Researcher: The target is a bacterial LL-diaminopimelate aminotransferase, possibly just one domain of it. The site spans a helix face, neighbouring strands and loops, and the binder is an antibody Fv.

Target sequence: MRATIDYYLENARIIREGLEGAGYKVFGGVNAPYIWLKTPGAMKSWDFFDQLMREAHVVGTPGAGFGAHGEGYFRLTAFATRENTEKAIERIKAGM

Starting design: VH: EVQLQQSGAELVKPGASVKLSCKASGYTFTDSHIHWVKQRPGRGLEWIGRIYVKRGYTKYNLKFKSKATLTVDKPSSTAYMQLSSLTSEDSAVYYCARELIGTESGMDYWGQGTTLTVSS VL: QAVVTQESALTTSPGETVTLTCRSSTGAVTTSHYPNWVQEKPRHLFTGLIGGTSNRYPGVPARFSGSLIGNKAALTITGAQTEDEAIYFCALTDNLIDVFGGGTKLTVL

Folding the sequences together gives this model.
């Protein structure tokens, strides 16, 4: 259990640092495998969902799915493989 | 005391390249983005791009993507911007500016600027 | 790329309250545009004032405040002082690209 959590927390660090490097304002992902970001500009969280799926092949939870107060936020999880996590971040750095 | 000390003025010929430097002190360099900004008289400020110091990840304004290359040297706490294929349009004052990671902040500390003159 | 627009010049007097605004061509300015404000004084002296809409950096006088007013970001100087005479730039994030406004020259007479 601890080794599995450590694996996912390292995935979370990779995601957090990749998103920070791309310029997103990022929250969490230090002690839990959930990373939150503020969507950029006036982008709705469902529009960000579509963009992220299309451009980085990543599925996350748009903040609007948590109610109207969650609009403008987006949640990612760190439960993918290390390899897929690294690929997703490379796509984010390259295009987004 | 946070300080960004930039390299001195440059006079270069068209077609050449130049590498400008920005030495950071007074804080943990890897906790930041370093931004680069162009200022020409009467044209305000243009954002060139930023570099995430910890991992070297870059983001560029599309206008500058083929002009500027941002790098860092972590041991010396120094950020660099290389400008290539220089023309008279590149004559400007160039600034570096710090943005701390982990806050909803922007460019808080700025360097003193480096004047670049591109002249035949 | 968005165009960010500021008043070109404003005049105030010592002790008065003045508000500078920052508008985006793409629509209403929100906290997700991360408005930030920078002061330029003579001889290219740039100092950050406000980031993330309203977060005043350490050492910045309390008379400077940031907010959203209507569809714009705003910098308010409450009780302007003669040393506040400067050019003030805002920057907004547009698709992870920072865009500066044209700058507001504030004169304090």
């Amino acid at each position: 259990m601890r080794a599995t959590i450590d694996y996912y927390l390292e995935n979370a660090r990779i995601i957090r640092e990749g998103l920070e490097g791309a310029g997103y304002k990022v929250f969490g992902g230090v002690n839990a495998p959930y990373i939150w970001l503020k969507t950029p500009g006036a982008m709705k969280s469902w529009d960000f969902f579509d963009q992220l799926m299309r451009e980085a092949h990543v599925v996350g939870t748009p903040g609007a799915g948590f109610g109207a107060h969650g609009e403008g936020y987006f949640r990612l999880t760190a439960f993918a493989t290390r390899e897929n996590t690294e690929k997703a971040i490379e796509r984010i750095k390259a295009g987004m | 005391e946070v300080q960004l000390q930039q390299s001195g003025a440059e006079l270069v010929k068209p077609g050449a390249s130049v590498k400008l430097s920005c030495k950071a002190s007074g804080y943990t360099f890897t906790d930041s983005h370093i931004h680069w900004v162009k200022q020409r008289p009467g044209r305000g400020l243009e954002w060139i791009g930023r570099i995430y110091v910890k991992r070297g990840y870059t983001k560029y304004n599309l206008k500058f993507k083929s002009k500027a290359t941002l790098t860092v040297d972590k041991p010396s706490s120094t950020a660099y911007m290389q400008l290539s294929s220089l023309t008279s349009e590149d004559s400007a004052v160039y600034y570096c500016a710090r943005e701390l990671i982990g806050t909803e902040s922007g460019m808080d500390y700025w360097g003193q600027g480096t004047t670049l003159t591109v002249s035949s | 790329q968005a165009v960010v627009t500021q008043e070109s010049a404003l005049t105030t007097s010592p002790g008065e309250t003045v508000t500078l605004t920052c508008r985006s061509s793409t629509g209403a300015v929100t906290t997700s545009h991360y408005p930030n404000w920078v002061q330029e004084k003579p001889r290219h002296l740039f100092t950050g004032l406000i980031g993330g809409t309203s977060n005043r950096y350490p050492g910045v006088p309390a008379r400077f405040s940031g907010s959203l007013i209507g569809n714009k970001a705003a910098l308010t100087i409450t009780g302007a002082q003669t040393e506040d005479e400067a050019i003030y730039f805002c920057a907004l994030t547009d698709n992870l690209i920072d865009v500066f406004g044209g700058g507001t020259k504030l004169t304090v007479l």

Modeller: All structures and binding outcomes here are computed predictions, not measurements. Numbering is sequential along each chain. H: and L: mark the antibody's heavy and light chains, and unprefixed residues are the target's. Each step is compared with the reference, the best design so far.

Researcher: The first step is L:Leu96Met, in CDR-L3, where leucine rests against Gly23, Tyr24 and Pro40. Is that a favourable change for binding?

Modeller: It is predicted to be about neutral, so the reference stays. Methionine keeps Gly23 and Tyr24 but loses Pro40. Either hydrophobic side chain seems able to cover this patch.

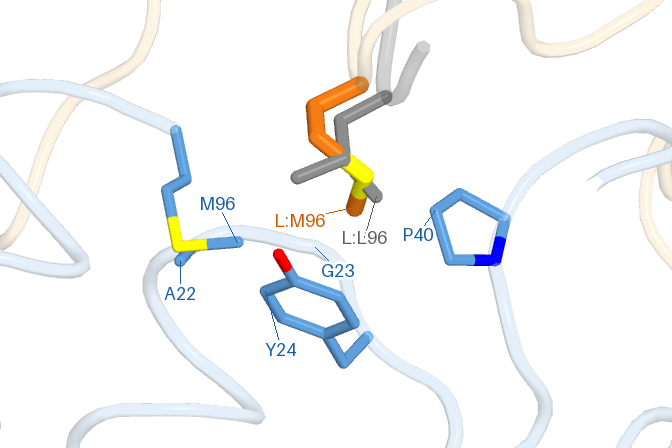
L:Leu96Met near Gly23, Tyr24 and Pro40, with the old side chain gray, the new one orange and target residues blue. These views use one predicted model apiece and draw its polar contacts as dashes; only those that persist from model to model count as bonds in the text.

Researcher: H:Ile101Asn replaces a CDR-H3 isoleucine lying against Glu20. What is the binding consequence?

Modeller: Negligible, as modelled, and the substitution is not kept. Asparagine still touches Glu20, and H:His33 now also packs against that glutamate. This contact apparently does not require a hydrophobic side chain.

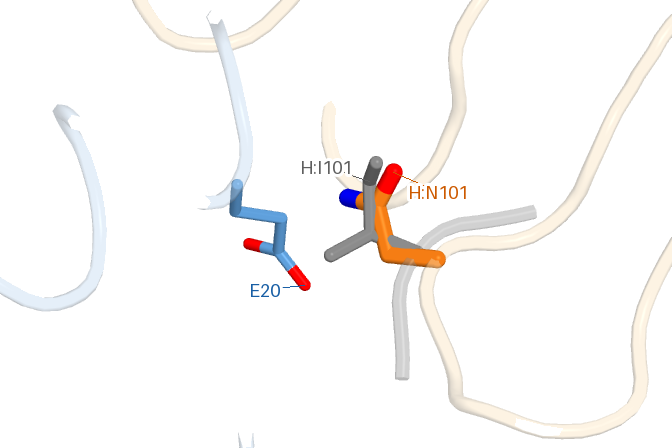
H:Ile101Asn beside the target's Glu20.

Researcher: H:Tyr57Gln comes with L:Tyr34Arg. The CDR-H2 tyrosine touches Gly18, Gly21 and Lys93, and the CDR-L1 tyrosine lies against Lys25 and Lys38. Is the variant likely to gain or lose affinity?

Modeller: It is predicted to lose a great deal, and no reliable bound arrangement emerges. Arginine beside two lysines could be repelled, but two aromatic rings go at once, so neither substitution can be blamed alone.

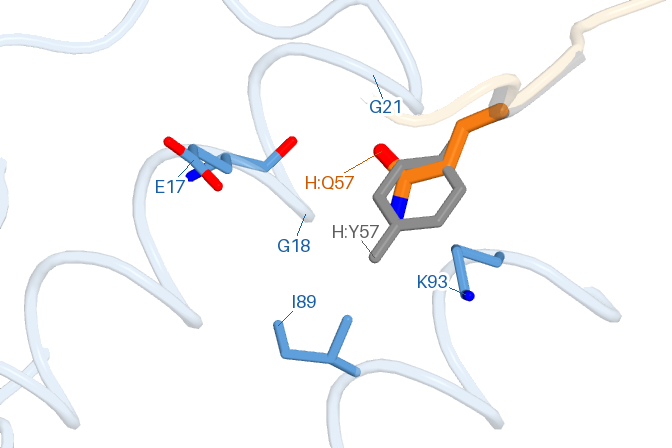
H:Tyr57Gln laid onto the reference pose, near Gly18, Gly21 and Lys93.

Researcher: H:Lys54Asn changes a CDR-H2 lysine that leans on Glu17 and forms a salt bridge with it. Is that favourable?

Modeller: No, predicted binding is worse, and the variant cannot be placed with confidence. Asparagine is shorter and uncharged, so it probably forfeits the attraction to this acidic part of the helix.

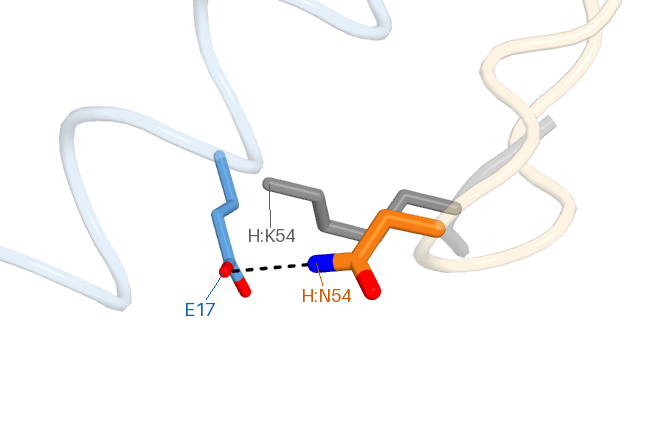
H:Lys54Asn beside the target's Glu17.

Researcher: H:Tyr57Thr, alone, replaces the ring that meets Gly18, Gly21 and Lys93. What is your verdict on binding?

Modeller: Improvement, in the prediction, and this becomes the reference. Threonine touches only Gly21. A compact, branched side chain may sit comfortably against that glycine, but the contacts do not explain the gain.

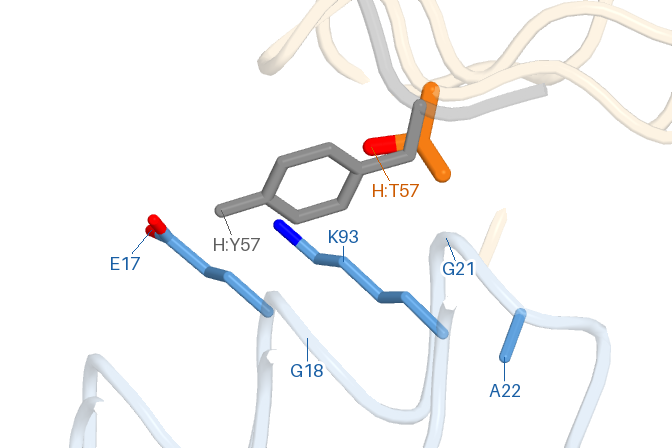
H:Tyr57Thr with Gly18, Gly21 and Lys93.

Researcher: Next, H:Arg55Lys is paired with L:Leu96Val. The arginine forms a salt bridge with Glu17 but lies near the like charges of Arg13 and Lys93. The leucine now touches Gly23 and Tyr24. Should affinity rise or fall?

Modeller: It is expected to fall sharply, with no dependable pose. Lysine may not reproduce arginine's geometry at Glu17, or valine may be too short for its patch. Both substitutions look conservative, and this step cannot separate their effects.

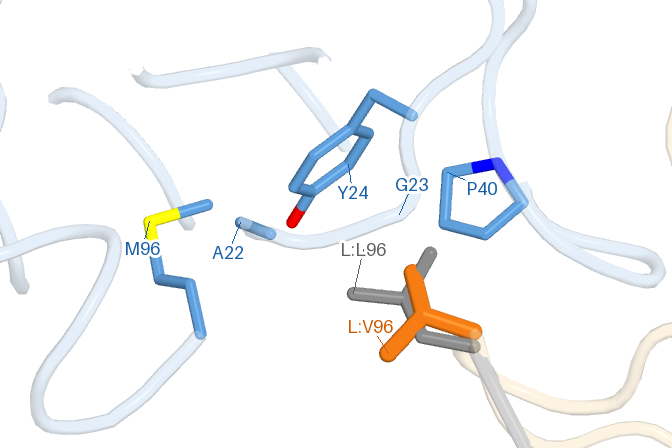
L:Leu96Val near Gly23, Tyr24 and Pro40.

Researcher: H:Tyr52Asp alters a CDR-H2 tyrosine that lies across Glu17, Glu20 and Gly21 and hydrogen-bonds to Glu20. Does that favour binding?

Modeller: No, it is modelled as strongly unfavourable, and the bound position is uncertain. Aspartate removes the ring and brings a negative charge towards two glutamates, both plausible costs.

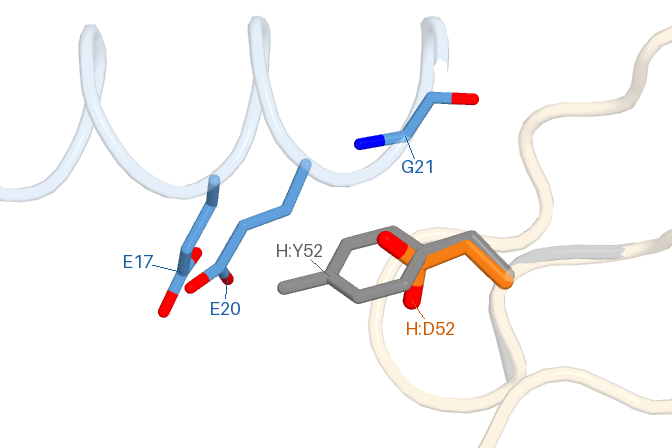
H:Tyr52Asp laid onto the reference pose, beside Glu17, Glu20 and Gly21.

Researcher: H:Tyr52Leu puts an uncharged, hydrophobic residue in place of that ring on Glu17, Glu20 and Gly21. How would you sum up the effect?

Modeller: Decline, and a large one in predicted binding, again without a trustworthy pose. Repulsion therefore cannot be the whole story at this position. Leucine lacks the flat face and the hydroxyl, and hydrophobicity alone seems insufficient.

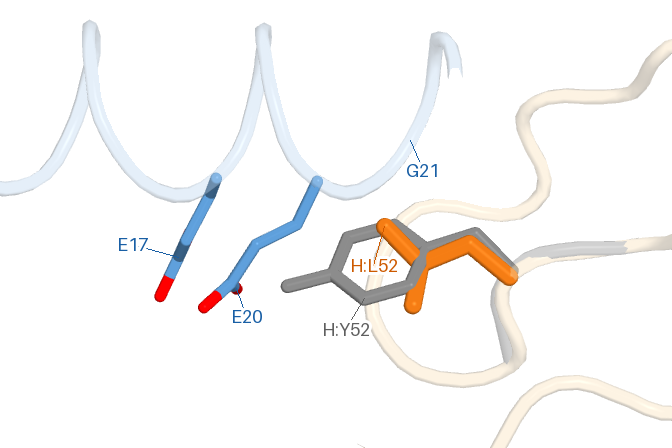
H:Tyr52Leu overlaid on the reference pose, with Glu17, Glu20 and Gly21.

Researcher: In CDR-L1 comes L:Ser32Asp. Serine touches Lys38 and Gly41, hydrogen-bonds to the Thr39 backbone, and shares a backbone-to-backbone hydrogen bond with Gly41. Is affinity gained or lost?

Modeller: A large loss is predicted, with no convincing placement. Although Lys38 is close, serine's side-chain bonding partner is the backbone. If that partner is a carbonyl oxygen, charged aspartate has no hydrogen to donate and could be repelled.

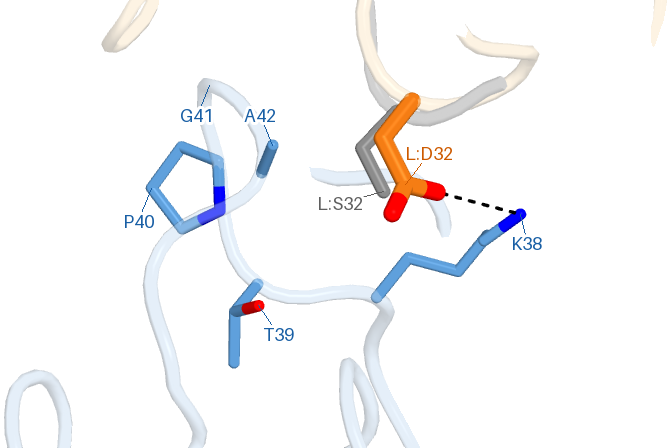
L:Ser32Asp near Lys38, Thr39 and Gly41.

Researcher: L:Ser32Phe replaces the same serine, bonded to Thr39 and Gly41, with an aromatic residue. Is that a favourable change?

Modeller: No, computed binding is far worse, and the pose is unresolved. Phenylalanine cannot supply the side-chain hydrogen bond and may be too bulky beside this loop.

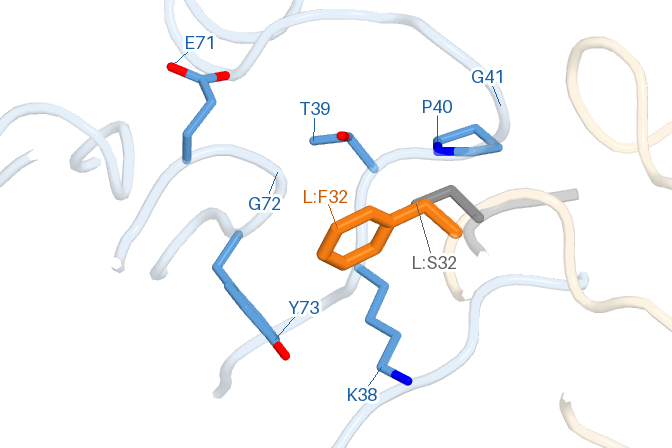
L:Ser32Phe with Lys38, Thr39, Gly41 and Gly72.

Researcher: H:Tyr52Thr swaps the tyrosine over Glu17, Glu20 and Gly21 for a smaller residue that also has a hydroxyl. A verdict on the consequence?

Modeller: Decline. The predicted drop is steep, and no reliable contacts can be read. Threonine's hydroxyl sits much nearer the backbone, so it probably replaces neither tyrosine's reach nor its packing surface.

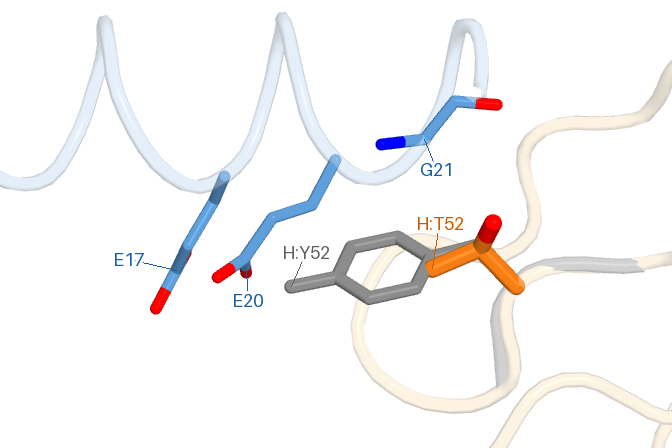
H:Tyr52Thr laid onto the reference pose, near Glu17, Glu20 and Gly21.

Researcher: H:Tyr52Leu now comes with H:Thr57Leu. The tyrosine spans Glu17, Glu20 and Gly21, and the threonine also touches Gly21. Is this pair likely to gain or lose affinity?

Modeller: It is expected to lose heavily, with no settled pose. H:Tyr52Leu does that by itself, so the second leucine offers no evident rescue, and its own effect is unknown.

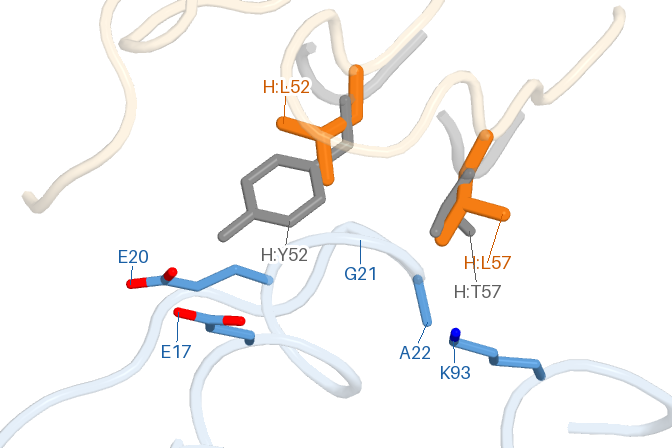
H:Tyr52Leu and H:Thr57Leu with Glu17, Glu20, Gly21 and Lys93.

Researcher: L:Ser32Asn changes the serine that touches Lys38 and bonds to the Thr39 and Gly41 backbones. Could you say whether that is favourable?

Modeller: Yes, it is predicted to be favourable, and it joins H:Thr57 in the new reference. Asparagine preserves serine's contacts and adds a hydrogen bond to the Gly72 backbone, although L:Thr31 loses its bond to Lys38. The amide is about the size of aspartate's carboxylate but can donate hydrogen bonds, which probably lets it bridge the two target loops.

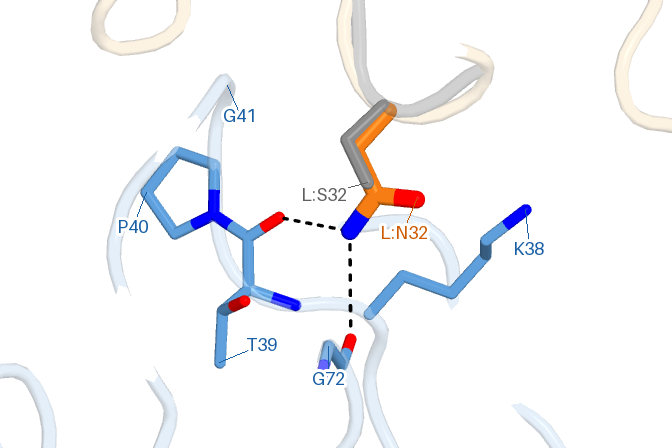
L:Ser32Asn among Lys38, Thr39, Gly41 and Gly72.

Researcher: Next is H:Tyr52His. In this reference, tyrosine still lies on Glu17, Glu20 and Gly21, without the hydrogen bond to Glu20. What happens to binding?

Modeller: Decline, modelled as severe, with the placement in doubt. A smaller, more polar aromatic ring apparently is not enough. Since the reference lacks that hydrogen bond, tyrosine's size and shape may matter more than the bond does.

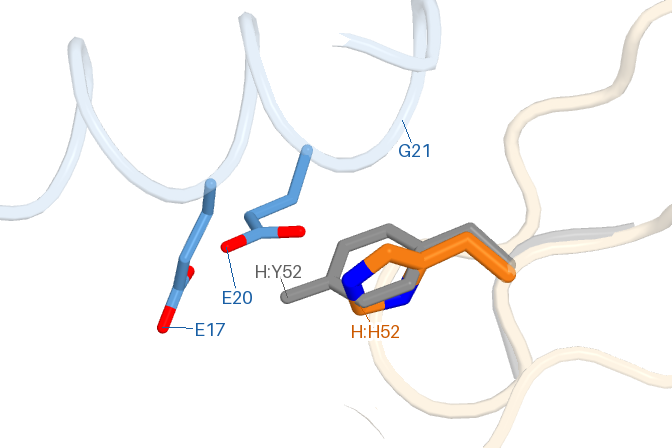
H:Tyr52His overlaid on the reference pose, beside Glu17, Glu20 and Gly21.

Researcher: H:Thr57Tyr restores the starting residue and comes with L:His33Tyr. The threonine touches Gly21, and the CDR-L1 histidine rests on Gly41 and Ala42. Which way is affinity likely to move?

Modeller: A gain is predicted, and both substitutions enter the reference. H:Tyr57 meets Gly21 and Lys93, while L:Tyr33 keeps Gly41 and Ala42. Elsewhere, H:His33 picks up Gly21, H:Thr103 reaches Phe27, and H:Lys59 hydrogen-bonds to the Met96 backbone. H:Tyr52 stops packing against Glu17 and Glu20, and H:Lys54 against Glu17.

The interface seems to resettle as a whole. The larger light-chain ring may cover its loop better, but neither substitution is isolated here, and threonine outperforms tyrosine at H:57 in the starting background.

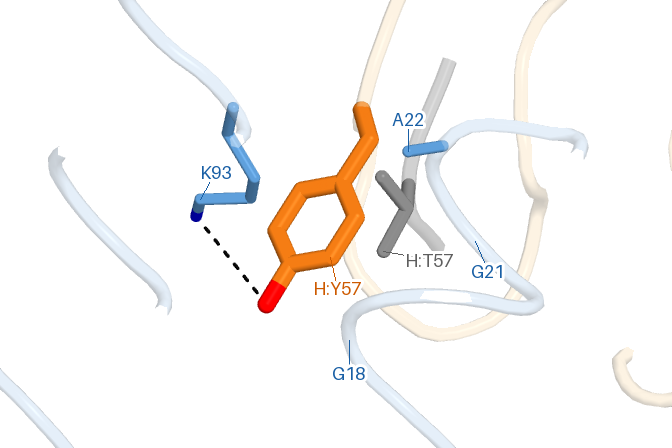
H:Thr57Tyr near Gly18, Gly21, Ala22 and Lys93.

Researcher: L:Asn32Pro replaces an asparagine that now hydrogen-bonds to Thr39 and Gly72, rests against Gly72, and keeps the backbone bond with Gly41. Is that favourable?

Modeller: No, the prediction is strongly unfavourable. Proline retains only the backbone bond with Gly41. L:Tyr34 loses its bond to the Lys25 backbone, and both it and L:Thr93 lose Pro40. H:Tyr52 regains its Glu17 and Glu20 contacts, which does not compensate. Losing the amide probably breaks the bridge between loops, and proline's rigidity may disturb its neighbours.

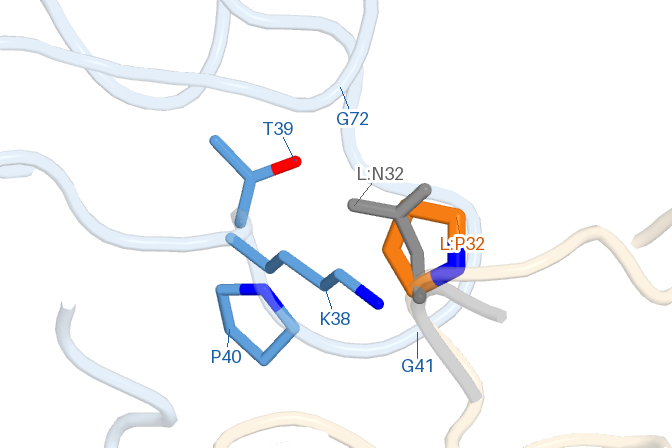
L:Asn32Pro with Thr39, Pro40, Gly41 and Gly72.

Researcher: H:Tyr57Gly removes the side chain lying against Gly21 and Lys93. What verdict describes the effect?

Modeller: Decline, a large one in computed binding. Glycine makes no lasting target contact, and H:Ser105 and L:Tyr34 lose their hydrogen bonds to Lys25. H:Glu104 gains a salt bridge with Lys38 and L:Asn32 packs against Gly41, but these fall short. As threonine and tyrosine both serve here, the position probably needs a side chain against Gly21, and glycine may also loosen CDR-H2.

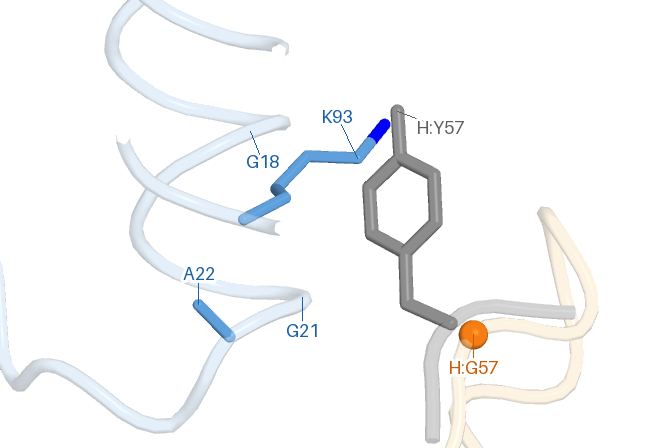
H:Tyr57Gly beside Gly18, Gly21, Ala22 and Lys93.

Researcher: Which design is best overall?

Modeller: The one from the step combining H:Thr57Tyr and L:His33Tyr. With H:57 back to tyrosine, it differs from the start only by L:Ser32Asn and L:His33Tyr. Its predicted binding is far better than the starting design's, and its interface is modelled with confidence.

Final design: VH: EVQLQQSGAELVKPGASVKLSCKASGYTFTDSHIHWVKQRPGRGLEWIGRIYVKRGYTKYNLKFKSKATLTVDKPSSTAYMQLSSLTSEDSAVYYCARELIGTESGMDYWGQGTTLTVSS VL: QAVVTQESALTTSPGETVTLTCRSSTGAVTTNYYPNWVQEKPRHLFTGLIGGTSNRYPGVPARFSGSLIGNKAALTITGAQTEDEAIYFCALTDNLIDVFGGGTKLTVL

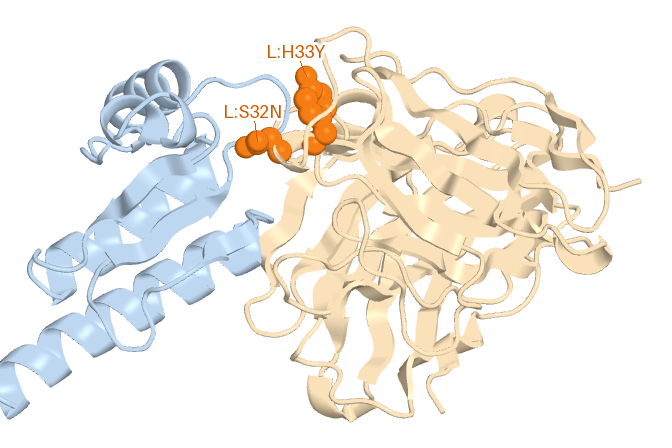
The whole final complex, with the target pale blue, the binder pale orange and side chains that differ from the start as orange spheres.

Researcher: What does this target want from a binder?

Modeller: Along the helix, the predictions favour positive charges facing Glu17, supplied by H:Lys54 and H:Arg55, though only the lysine is changed in isolation. They also favour side chains covering Gly21: tyrosine at H:52, where every replacement fares far worse, and tyrosine or threonine at H:57.

At the loops, they favour a small hydrogen-bond donor at L:32, best of all asparagine linking Thr39 and Gly72. Beside it, the best design has L:Tyr33 over Gly41 and Ala42, and L:Tyr34 against Lys25 and Lys38, though the evidence for both comes from paired substitutions. H:Glu99 forms a salt bridge with Lys25 but is never varied. There is some latitude for methionine at L:96 and asparagine at H:101.

The predictions argue against shrinking H:Tyr52, removing the charge at H:54, glycine at H:57, and aspartate, phenylalanine or proline at L:32.